# Fitting a helical minibinder to an SRPBCC domain

How does a small binder hold on to a surface of strands and loops, where nonpolar side chains sit among charges and backbone polar groups? It has to shield the greasy parts from water while offering partners to any polar atoms it buries. That is the problem posed here by an SRPBCC domain-containing protein from Microcella.

The target sequence: MTVHAHELVMTLDRRIEASPADVFADWTVPTRLQWYLNPSHASSATVPITVDLTVGGAWCVPMVIDSDTAYMTGGVYREIVPGRLLRFAWGARPGWPDPSEEREGLVTLNDDDGATALHFALTWISRAGDDTSIWPQCVAGWTDTIDRLVARYES

The starting 64-residue minibinder: MELTEEQARLAAKAARFIWGGAKDPKDIEELYRLLAKAVLGTITEEEWEELRELIERVERKRRQ

A model of the two together, with the target as the first chain:
């Protein structure tokens, strides 16, 4: 038996009380991405959230931990279907894996009586020697983050 | 502290390039280092010039 990689997967399904077009904009319009920010960190006063919405383009959310420490989280789009789907390589720098590391986010948005059925998947194709001990933190972090998106529309 | 129009342009390009626009790992590390200083507001005028030169180098490499 030859086993060179293991797939780690999380999935999450949520109903969001906004149209798929609105939820897609929440992921892709920089001024609408505030929900993505970790509430324990600050946004940058100088470098804005950026989105280059094309395959091979990047999205980048700068965050400030303290006066000496910042990081960027985001990734590179691999597939875009407007209003319906985003697939992207995902990471955070420092700690962003080089392009050969296989952490991928997938967001799909389906109409559900005018609201959105959101499906989110995070996949890591780990290789022999990879340190996957951070996986539970990735799962918890994305769960909290998606729930902040849902909360934007709760009354 | 607001960025000039040119500084904002450089920061946006750096952000784009660290996520797949640049190919050379050394360029990616340097782009990250300089962009992080811009994010923190600690970047110097000399470092802005370093970033401009680095972005030009990355752009040349992408055209090849």
């Amino acid at each position: 038996m030859t086993v060179h990689a293991h797939e780690l997967v999380m999935t999450l399904d949520r109903r969001i009380e906004a149209s798929p077009a609105d939820v897609f904009a929440d992921w892709t319009v920089p001024t609408r991405l505030q929900w993505y920010l970790n509430p324990s960190h600050a946004s940058s006063a100088t470098v804005p959230i950026t989105v280059d919405l094309t395959v091979g383009g990047a999205w980048c959310v700068p965050m400030v931990i303290d006066s000496d420490t910042a990081y960027m989280t985001g990734g590179v789009y691999r597939e875009i279907v407007p209003g319906r789907l985003l697939r992207f390589a995902w990471g955070a720098r420092p700690g962003w894996p080089d392009p050969s590391e296989e952490r991928e986010g997938l967001v799909t948005l389906n109409d559900d009586d005018g609201a959105t059925a959101l499906h989110f998947a995070l996949t890591w194709i780990s290789r022999a020697g990879d340190d996957t001990s951070i996986w539970p933190q990735c799962v918890a972090g994305w769960t909290d983050t998606i729930d902040r998106l849902v909360a934007r529309y709760e009354s | 502290m607001e960025l000039t129009e040119e500084q904002a342009r450089l920061a946006a390009k750096a952000a784009r390039f660290i996520w797949g626009g640049a190919k050379d790992p050394k360029d990616i590390e340097e782009l990250y280092r300089l962009l992080a200083k811009a994010v923190l507001g600690t970047i110097t005028e000399e470092e802005w010039e370093e970033l401009r030169e680095l972005i030009e180098r990355v752009e040349r490499k992408r055209r090849q």

The structures are computed, and each effect on binding comes from a calculated assessment of the interface rather than an experiment. All mutations are in the binder. Each mutant is made from and compared with the running best, initially the starting design.

## Helix 2 and its neighbours

What happens with Met1 to Leu and Tyr32 to Phe? Met1 grazes target Thr46, while Tyr32 hydrogen-bonds to the target backbone at Ala70 and Arg93 and rests against target Met72, Arg93 and Pro94. Predicted binding is weaker, and the binder cannot be placed reliably. Phe lacks the hydroxyl behind those bonds, a plausible cause.

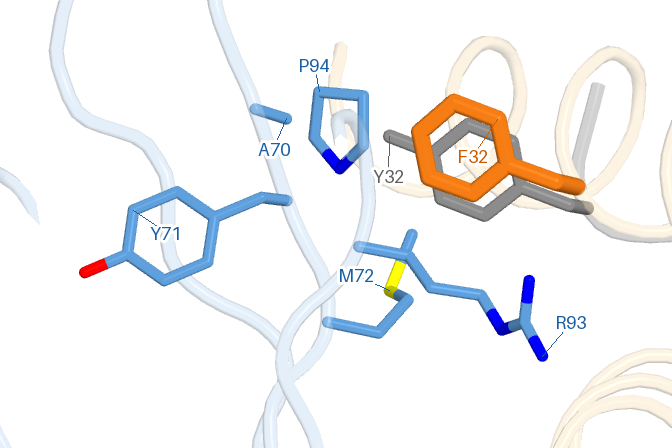
Tyr32 to Phe near target Ala70, Met72 and Arg93, with the old side chain gray, the new one orange and target residues blue. In every panel, a dashed line is a polar contact in that particular model; the text follows the consensus of the predictions, so the two can differ.

How do Ala36 to Val and Leu40 to Met fare? Ala36 brushes target Ala70 and Met72, and Leu40 lies against target Asp68, Thr69 and Ala70. The pair is predicted to diminish binding. No dependable complex emerges, but Val is a poorer helix former than Ala, and Met is floppier than Leu, so either could contribute.

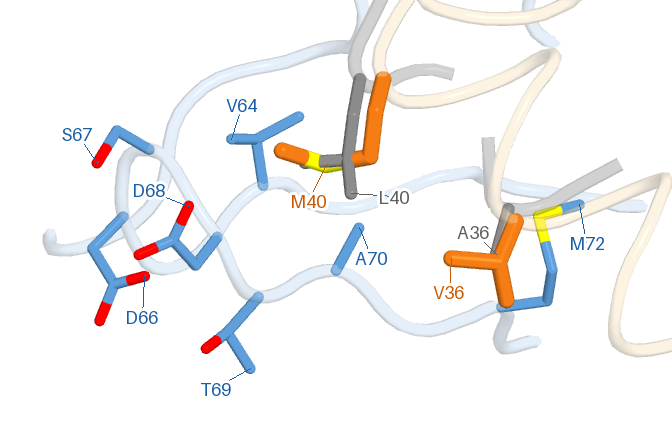
Leu40 to Met and Ala36 to Val beside target Asp68, Thr69, Ala70 and Met72.

What about Ala38 to Leu with Leu40 to Phe? The Ala38 backbone hydrogen-bonds to target Thr46, and Leu40 covers target Asp68 through Ala70. This mutant has weaker predicted binding and an uncertain position on the target. The bulkier side chains may crowd the target's loops.

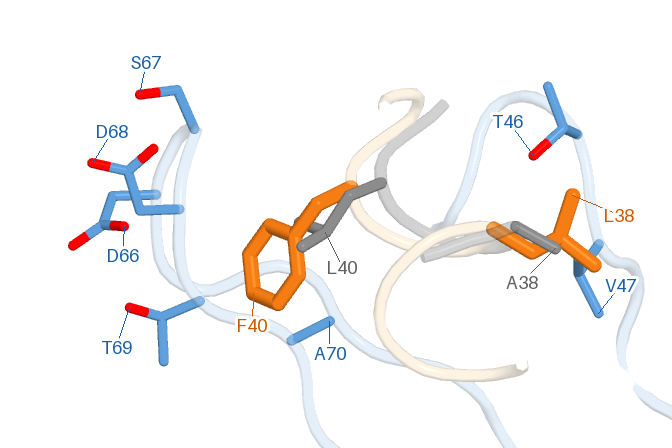
Leu40 to Phe and Ala38 to Leu, overlaid on the earlier pose, near target Thr46, Asp68 and Ala70.

Ala11, in helix 1, contacts target Val47, while Ile28 only skims target Arg93. What follows from Ala11 to Gly and Ile28 to Thr? Predicted binding is weaker, with no trustworthy geometry to inspect. Both mutations remove nonpolar surface and may loosen their helices.

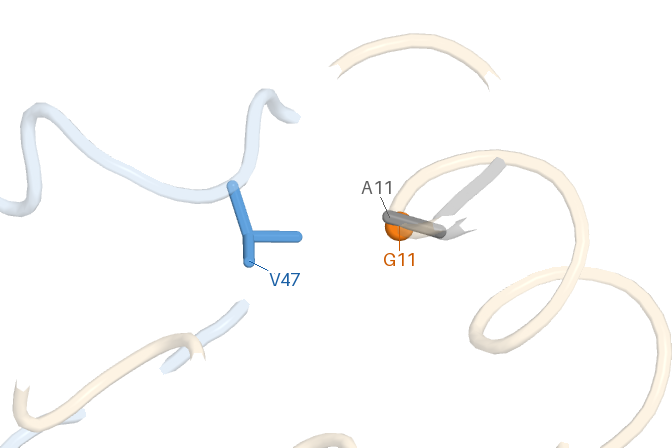
Ala11 to Gly beside target Val47.

What is the effect of Leu35 to Tyr and Ala38 to Gln, given that Leu35 meets target Met72 and the Ala38 backbone bonds to target Thr46? They are predicted to diminish binding, and the arrangement of the complex is unresolved. Larger, more polar groups may be hard to bury here.

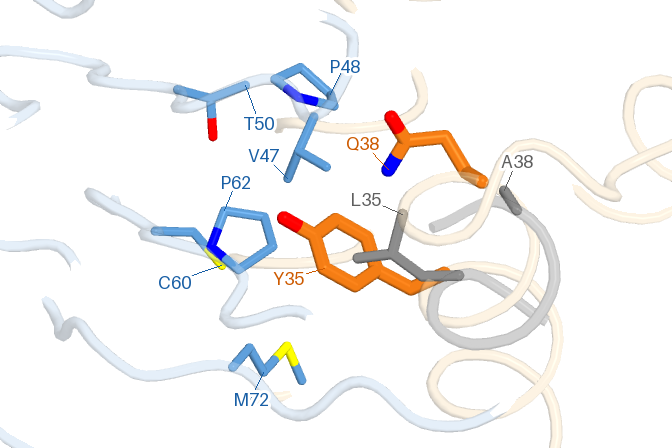
Leu35 to Tyr and Ala38 to Gln among target Val47, Pro62 and Met72.

Arg16 forms a salt bridge with target Asp52. Val39 nestles among target Ser44, Val47, Pro62 and Ala70, its backbone bonded to that serine. How do Arg16 to Lys and Val39 to Phe compare? Predicted binding is weaker, and the docking is unreliable. Lys keeps the charge with less reach, and Phe may overfill the valine's niche.

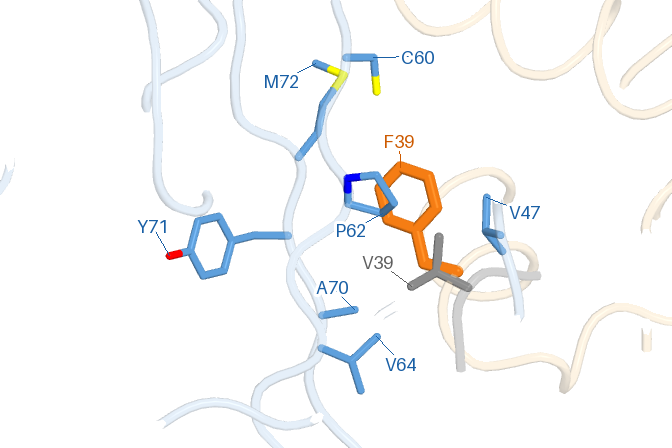
Val39 to Phe among target Val47, Pro62 and Ala70.

And Ala38 to Asn with Val39 to His, which alter the residue bonded to target Thr46 and the occupant of that niche? These are predicted to diminish binding. No clear binding mode appears, though a polar ring probably suits the mostly nonpolar niche poorly.

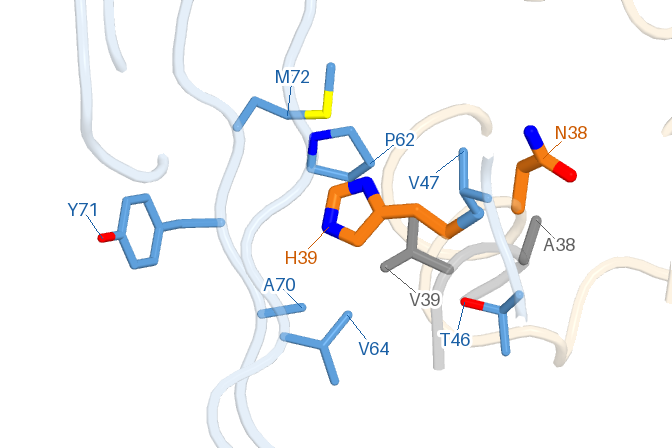
Val39 to His and Ala38 to Asn near target Thr46, Val47 and Pro62.

## Helix 1 and the surrounding contacts

Ala15 sits against target Cys60, and Leu40 against target Asp68 through Ala70. What do Ala15 to Glu and Leu40 to Phe do? They make predicted binding weaker and leave the binder's placement in doubt. Burying a carboxylate could be costly, but Phe40 has already appeared in another unfavorable pair.

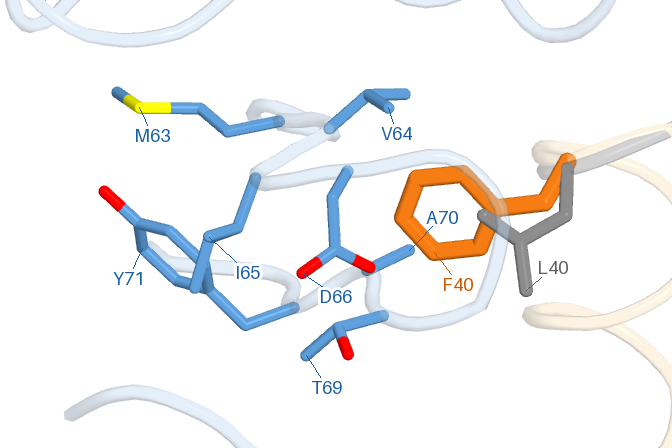
Leu40 to Phe, overlaid on the earlier pose, near target Val64, Thr69 and Ala70.

Both Ala11 and Val39 touch target Val47, so what comes of Ala11 to Gly and Val39 to Met? The mutant is predicted to diminish binding and yields no reliable complex. Gly gives up a contacting methyl group, and Met may be too long for the niche.

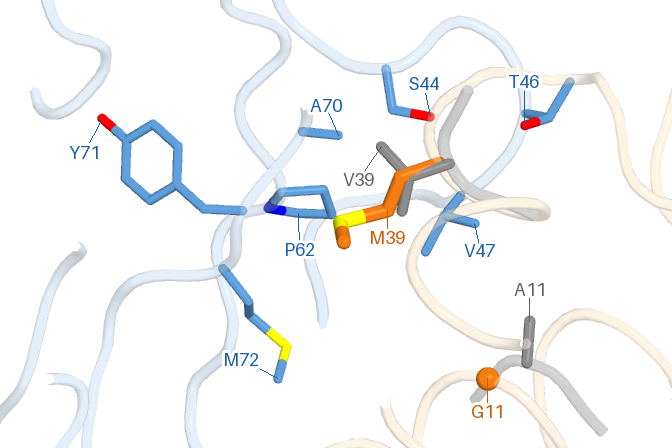
Val39 to Met and Ala11 to Gly around target Val47, Pro62 and Ala70.

What of Ala11 to Tyr and Arg16 to Gln, replacing the methyl on target Val47 and the salt bridge to target Asp52? Predicted binding is much stronger, and this mutant becomes the running best. Tyr11 spreads across target Val47, Pro48 and Thr50, while Gln16 rests on target Ala58 and hydrogen-bonds to its backbone. Binder Val39 loses its contacts with target Ser44. The ring's broader coverage and the new bond probably outweigh the losses, though neither mutation can be credited alone.

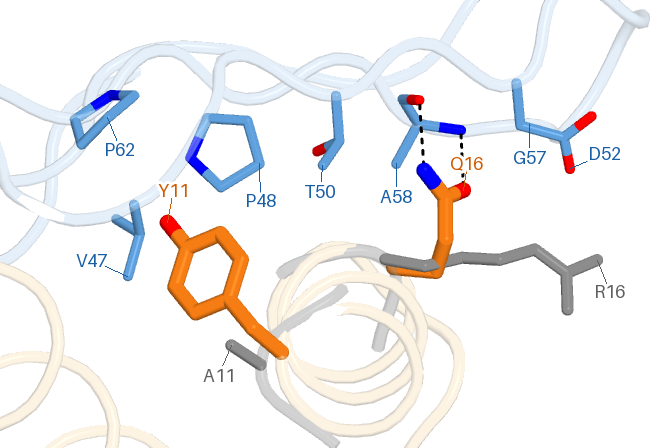
Ala11 to Tyr and Arg16 to Gln with target Val47, Pro48, Thr50, Asp52 and Ala58.

With Tyr11 spanning target Val47, Pro48 and Thr50, and Leu35 on target Met72, how do Tyr11 to Thr and Leu35 to Phe perform? They are predicted to diminish binding sharply, and no convincing orientation is found. Thr is probably too short to replace the ring, and Phe may crowd the methionine.

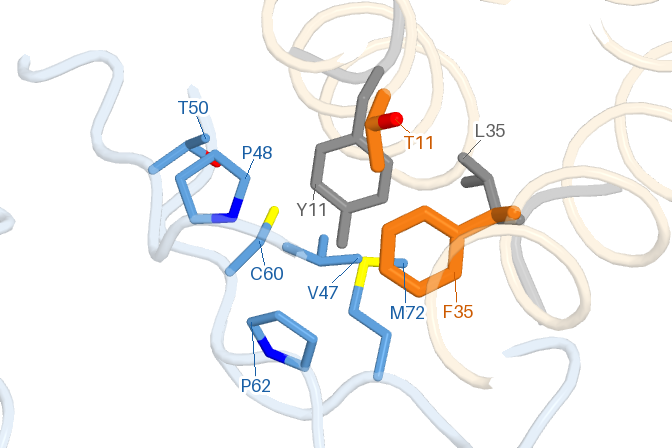
Tyr11 to Thr and Leu35 to Phe near target Val47, Pro48, Thr50 and Met72.

What results from Ala15 to Gln, at target Cys60, and Ile28 to Thr, at the fringe of target Arg93? Predicted binding is far weaker. Both new residues keep those contacts. Binder Gln16 gains a hydrogen bond to target Asp52, and binder Trp19 trades target Cys60 for target Val76. Gln15 may nudge the tryptophan aside, although the contacts hardly explain so large a drop.

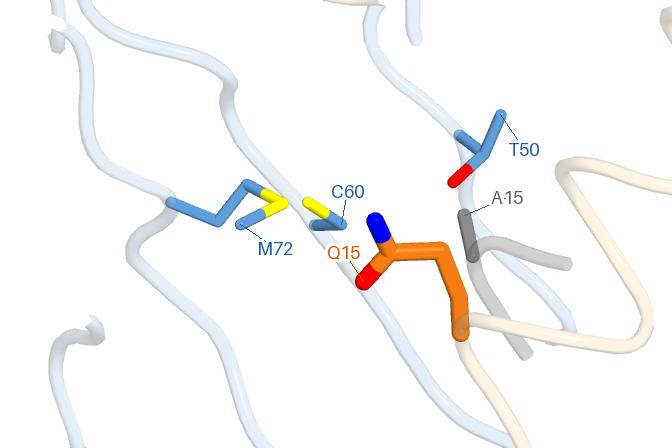
Ala15 to Gln among target Thr50, Cys60 and Met72.

Ala15 touches target Cys60, whereas Gly20, in the loop after helix 1, has no consistent partner. What do Ala15 to Ser and Gly20 to Ala bring? They are predicted to boost binding, and both join the running best. Ser15 keeps the cysteine contact and hydrogen-bonds to target Thr50, Ala20 reaches target Val76, and the backbone of binder Val39 gains a bond to target Thr46. A hydroxyl and a methyl seem small enough to add contacts without crowding.

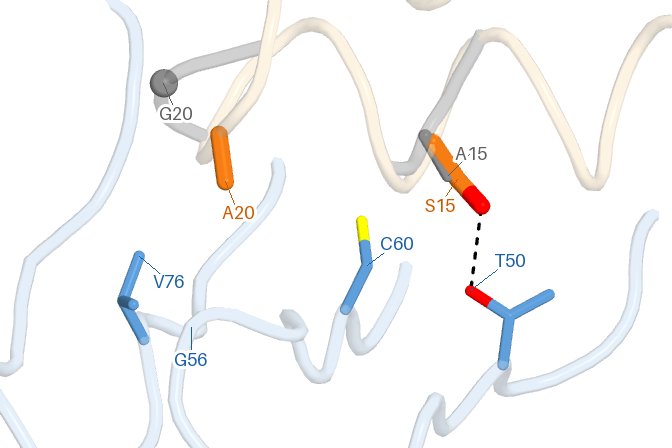
Ala15 to Ser and Gly20 to Ala with target Thr50, Cys60 and Val76.

## Around target Thr50 and Met72

Leu3 now leans on target Val47, and Ile18 lightly touches target Met72. What happens with Leu3 to Val and Ile18 to Arg? Predicted binding is much weaker. Val3 merely grazes target Thr46, while Arg18 hydrogen-bonds to the backbone of target Pro97. Binder Val39 swaps its bonding from target Thr46 to target Ser44, and binder Gln16 leaves target Asp52. Lost packing and a charge near the nonpolar centre could both matter.

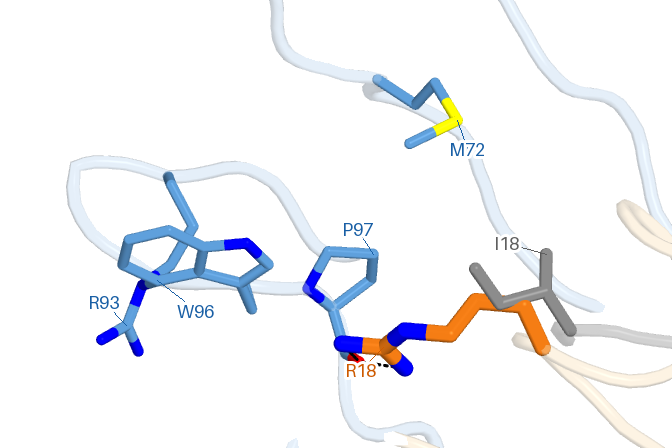
Ile18 to Arg near target Met72, Arg93, Trp96 and Pro97.

How about Tyr32 to Ala and Leu40 to Ser? Tyr32 bonds to the backbone of target Ala70 and covers target Met72, Arg93 and Pro94, while Leu40 covers target Asp68 through Ala70. The pair is predicted to diminish binding greatly, and the binder has no well-defined position. Removing so much contact surface probably unseats helix 2.

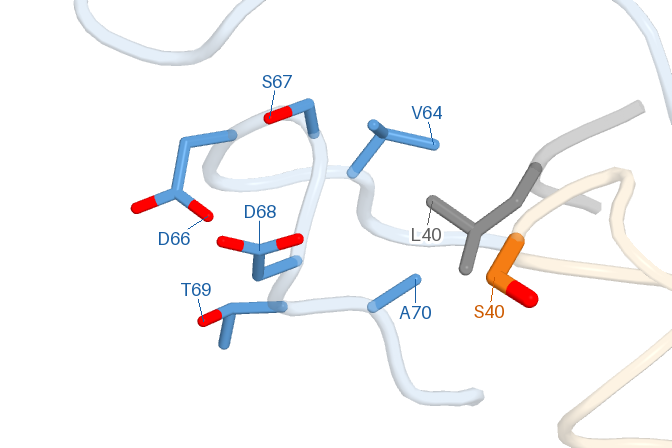
Leu40 to Ser beside target Asp68, Thr69 and Ala70.

Tyr11 lies over target Val47, Pro48 and Thr50, and Ser15 bonds to that threonine while touching target Cys60. What changes with Tyr11 to Leu and Ser15 to Ile? Predicted binding becomes far weaker. Leu11 retains only target Val47, and Ile15 only target Cys60. Binder Gln16 loses its packing against target Asp52 and Ala58. Giving up both partners of the threonine is a likely cost.

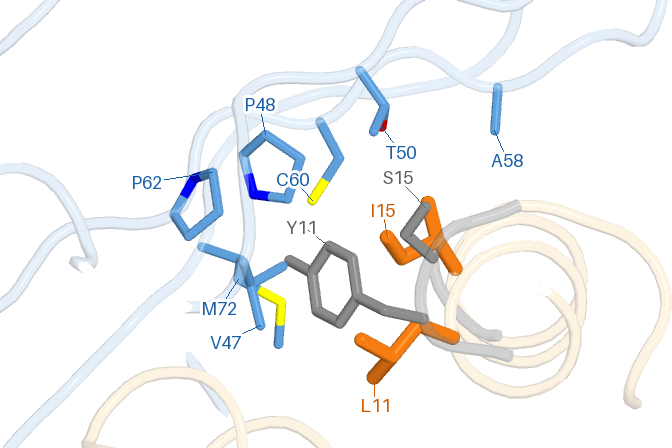
Tyr11 to Leu and Ser15 to Ile near target Val47, Pro48, Thr50 and Cys60.

Ala12 only brushes target Thr50, as Ala36 does target Ala70 and Met72. How do Ala12 to Tyr and Ala36 to Met fare? Predicted binding is stronger, and both enter the running best. Tyr12 settles on target Thr50, and Met36 lies along target Ala70, Tyr71 and Met72. Binder Tyr11 also reaches target Met72, while binder Gln16 and Val39 lose target Asp52 and Ala70, respectively. The longer side chains probably fill spare room, with Met offering reach that the earlier Val36 lacks.

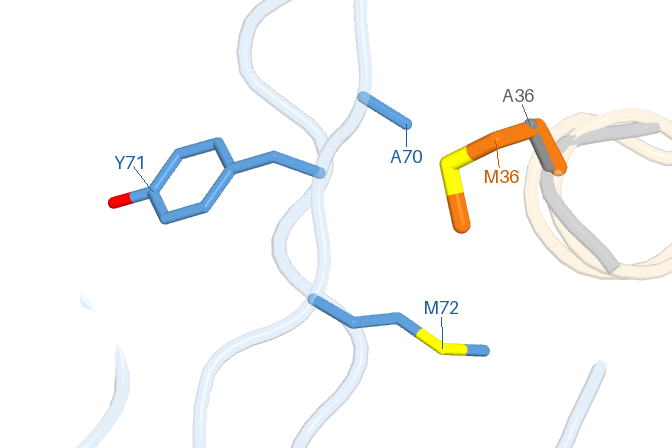
Ala36 to Met beside target Ala70, Tyr71 and Met72.

## The whole interface

That mutant is the best overall, with predicted binding far stronger than at the start. It carries Ala11 to Tyr, Ala12 to Tyr, Ala15 to Ser, Arg16 to Gln, Gly20 to Ala and Ala36 to Met.

Its sequence: MELTEEQARLYYKASQFIWAGAKDPKDIEELYRLLMKAVLGTITEEEWEELRELIERVERKRRQ

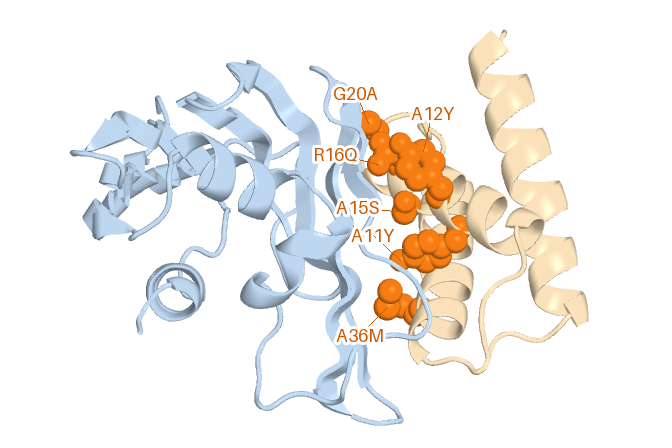
The final complex, with the target pale blue, the binder pale orange and side chains that differ from the start as orange spheres.

What does this target want from a binder? On helix 1, the predictions favor aromatic rings at positions 11 and 12, together covering target Val47, Pro48 and Thr50. They also favor a small hydroxyl side chain at 15, an amide at 16 that reaches the backbone of target Ala58, and a methyl at loop position 20 against target Val76. Binder Trp19, never mutated, lies broadly over target Cys60, Met72 and a glycine-rich stretch of strand.

On helix 2, the predictions favor Tyr32, with its ring and hydroxyl, and nonpolar Leu35 and Met36, all gathered around target Met72. Small Ala38, compact Val39 and aliphatic Leu40 complete that face.

The predictions disfavor mutants with larger residues than Ser at 15, extra bulk at 38 or 39, aromatics at 35, Gly, Thr or Leu at 11, Arg at 18, or the tested replacements of Tyr32 and Leu40. Because the mutations come in pairs, each preference at a single position remains an inference.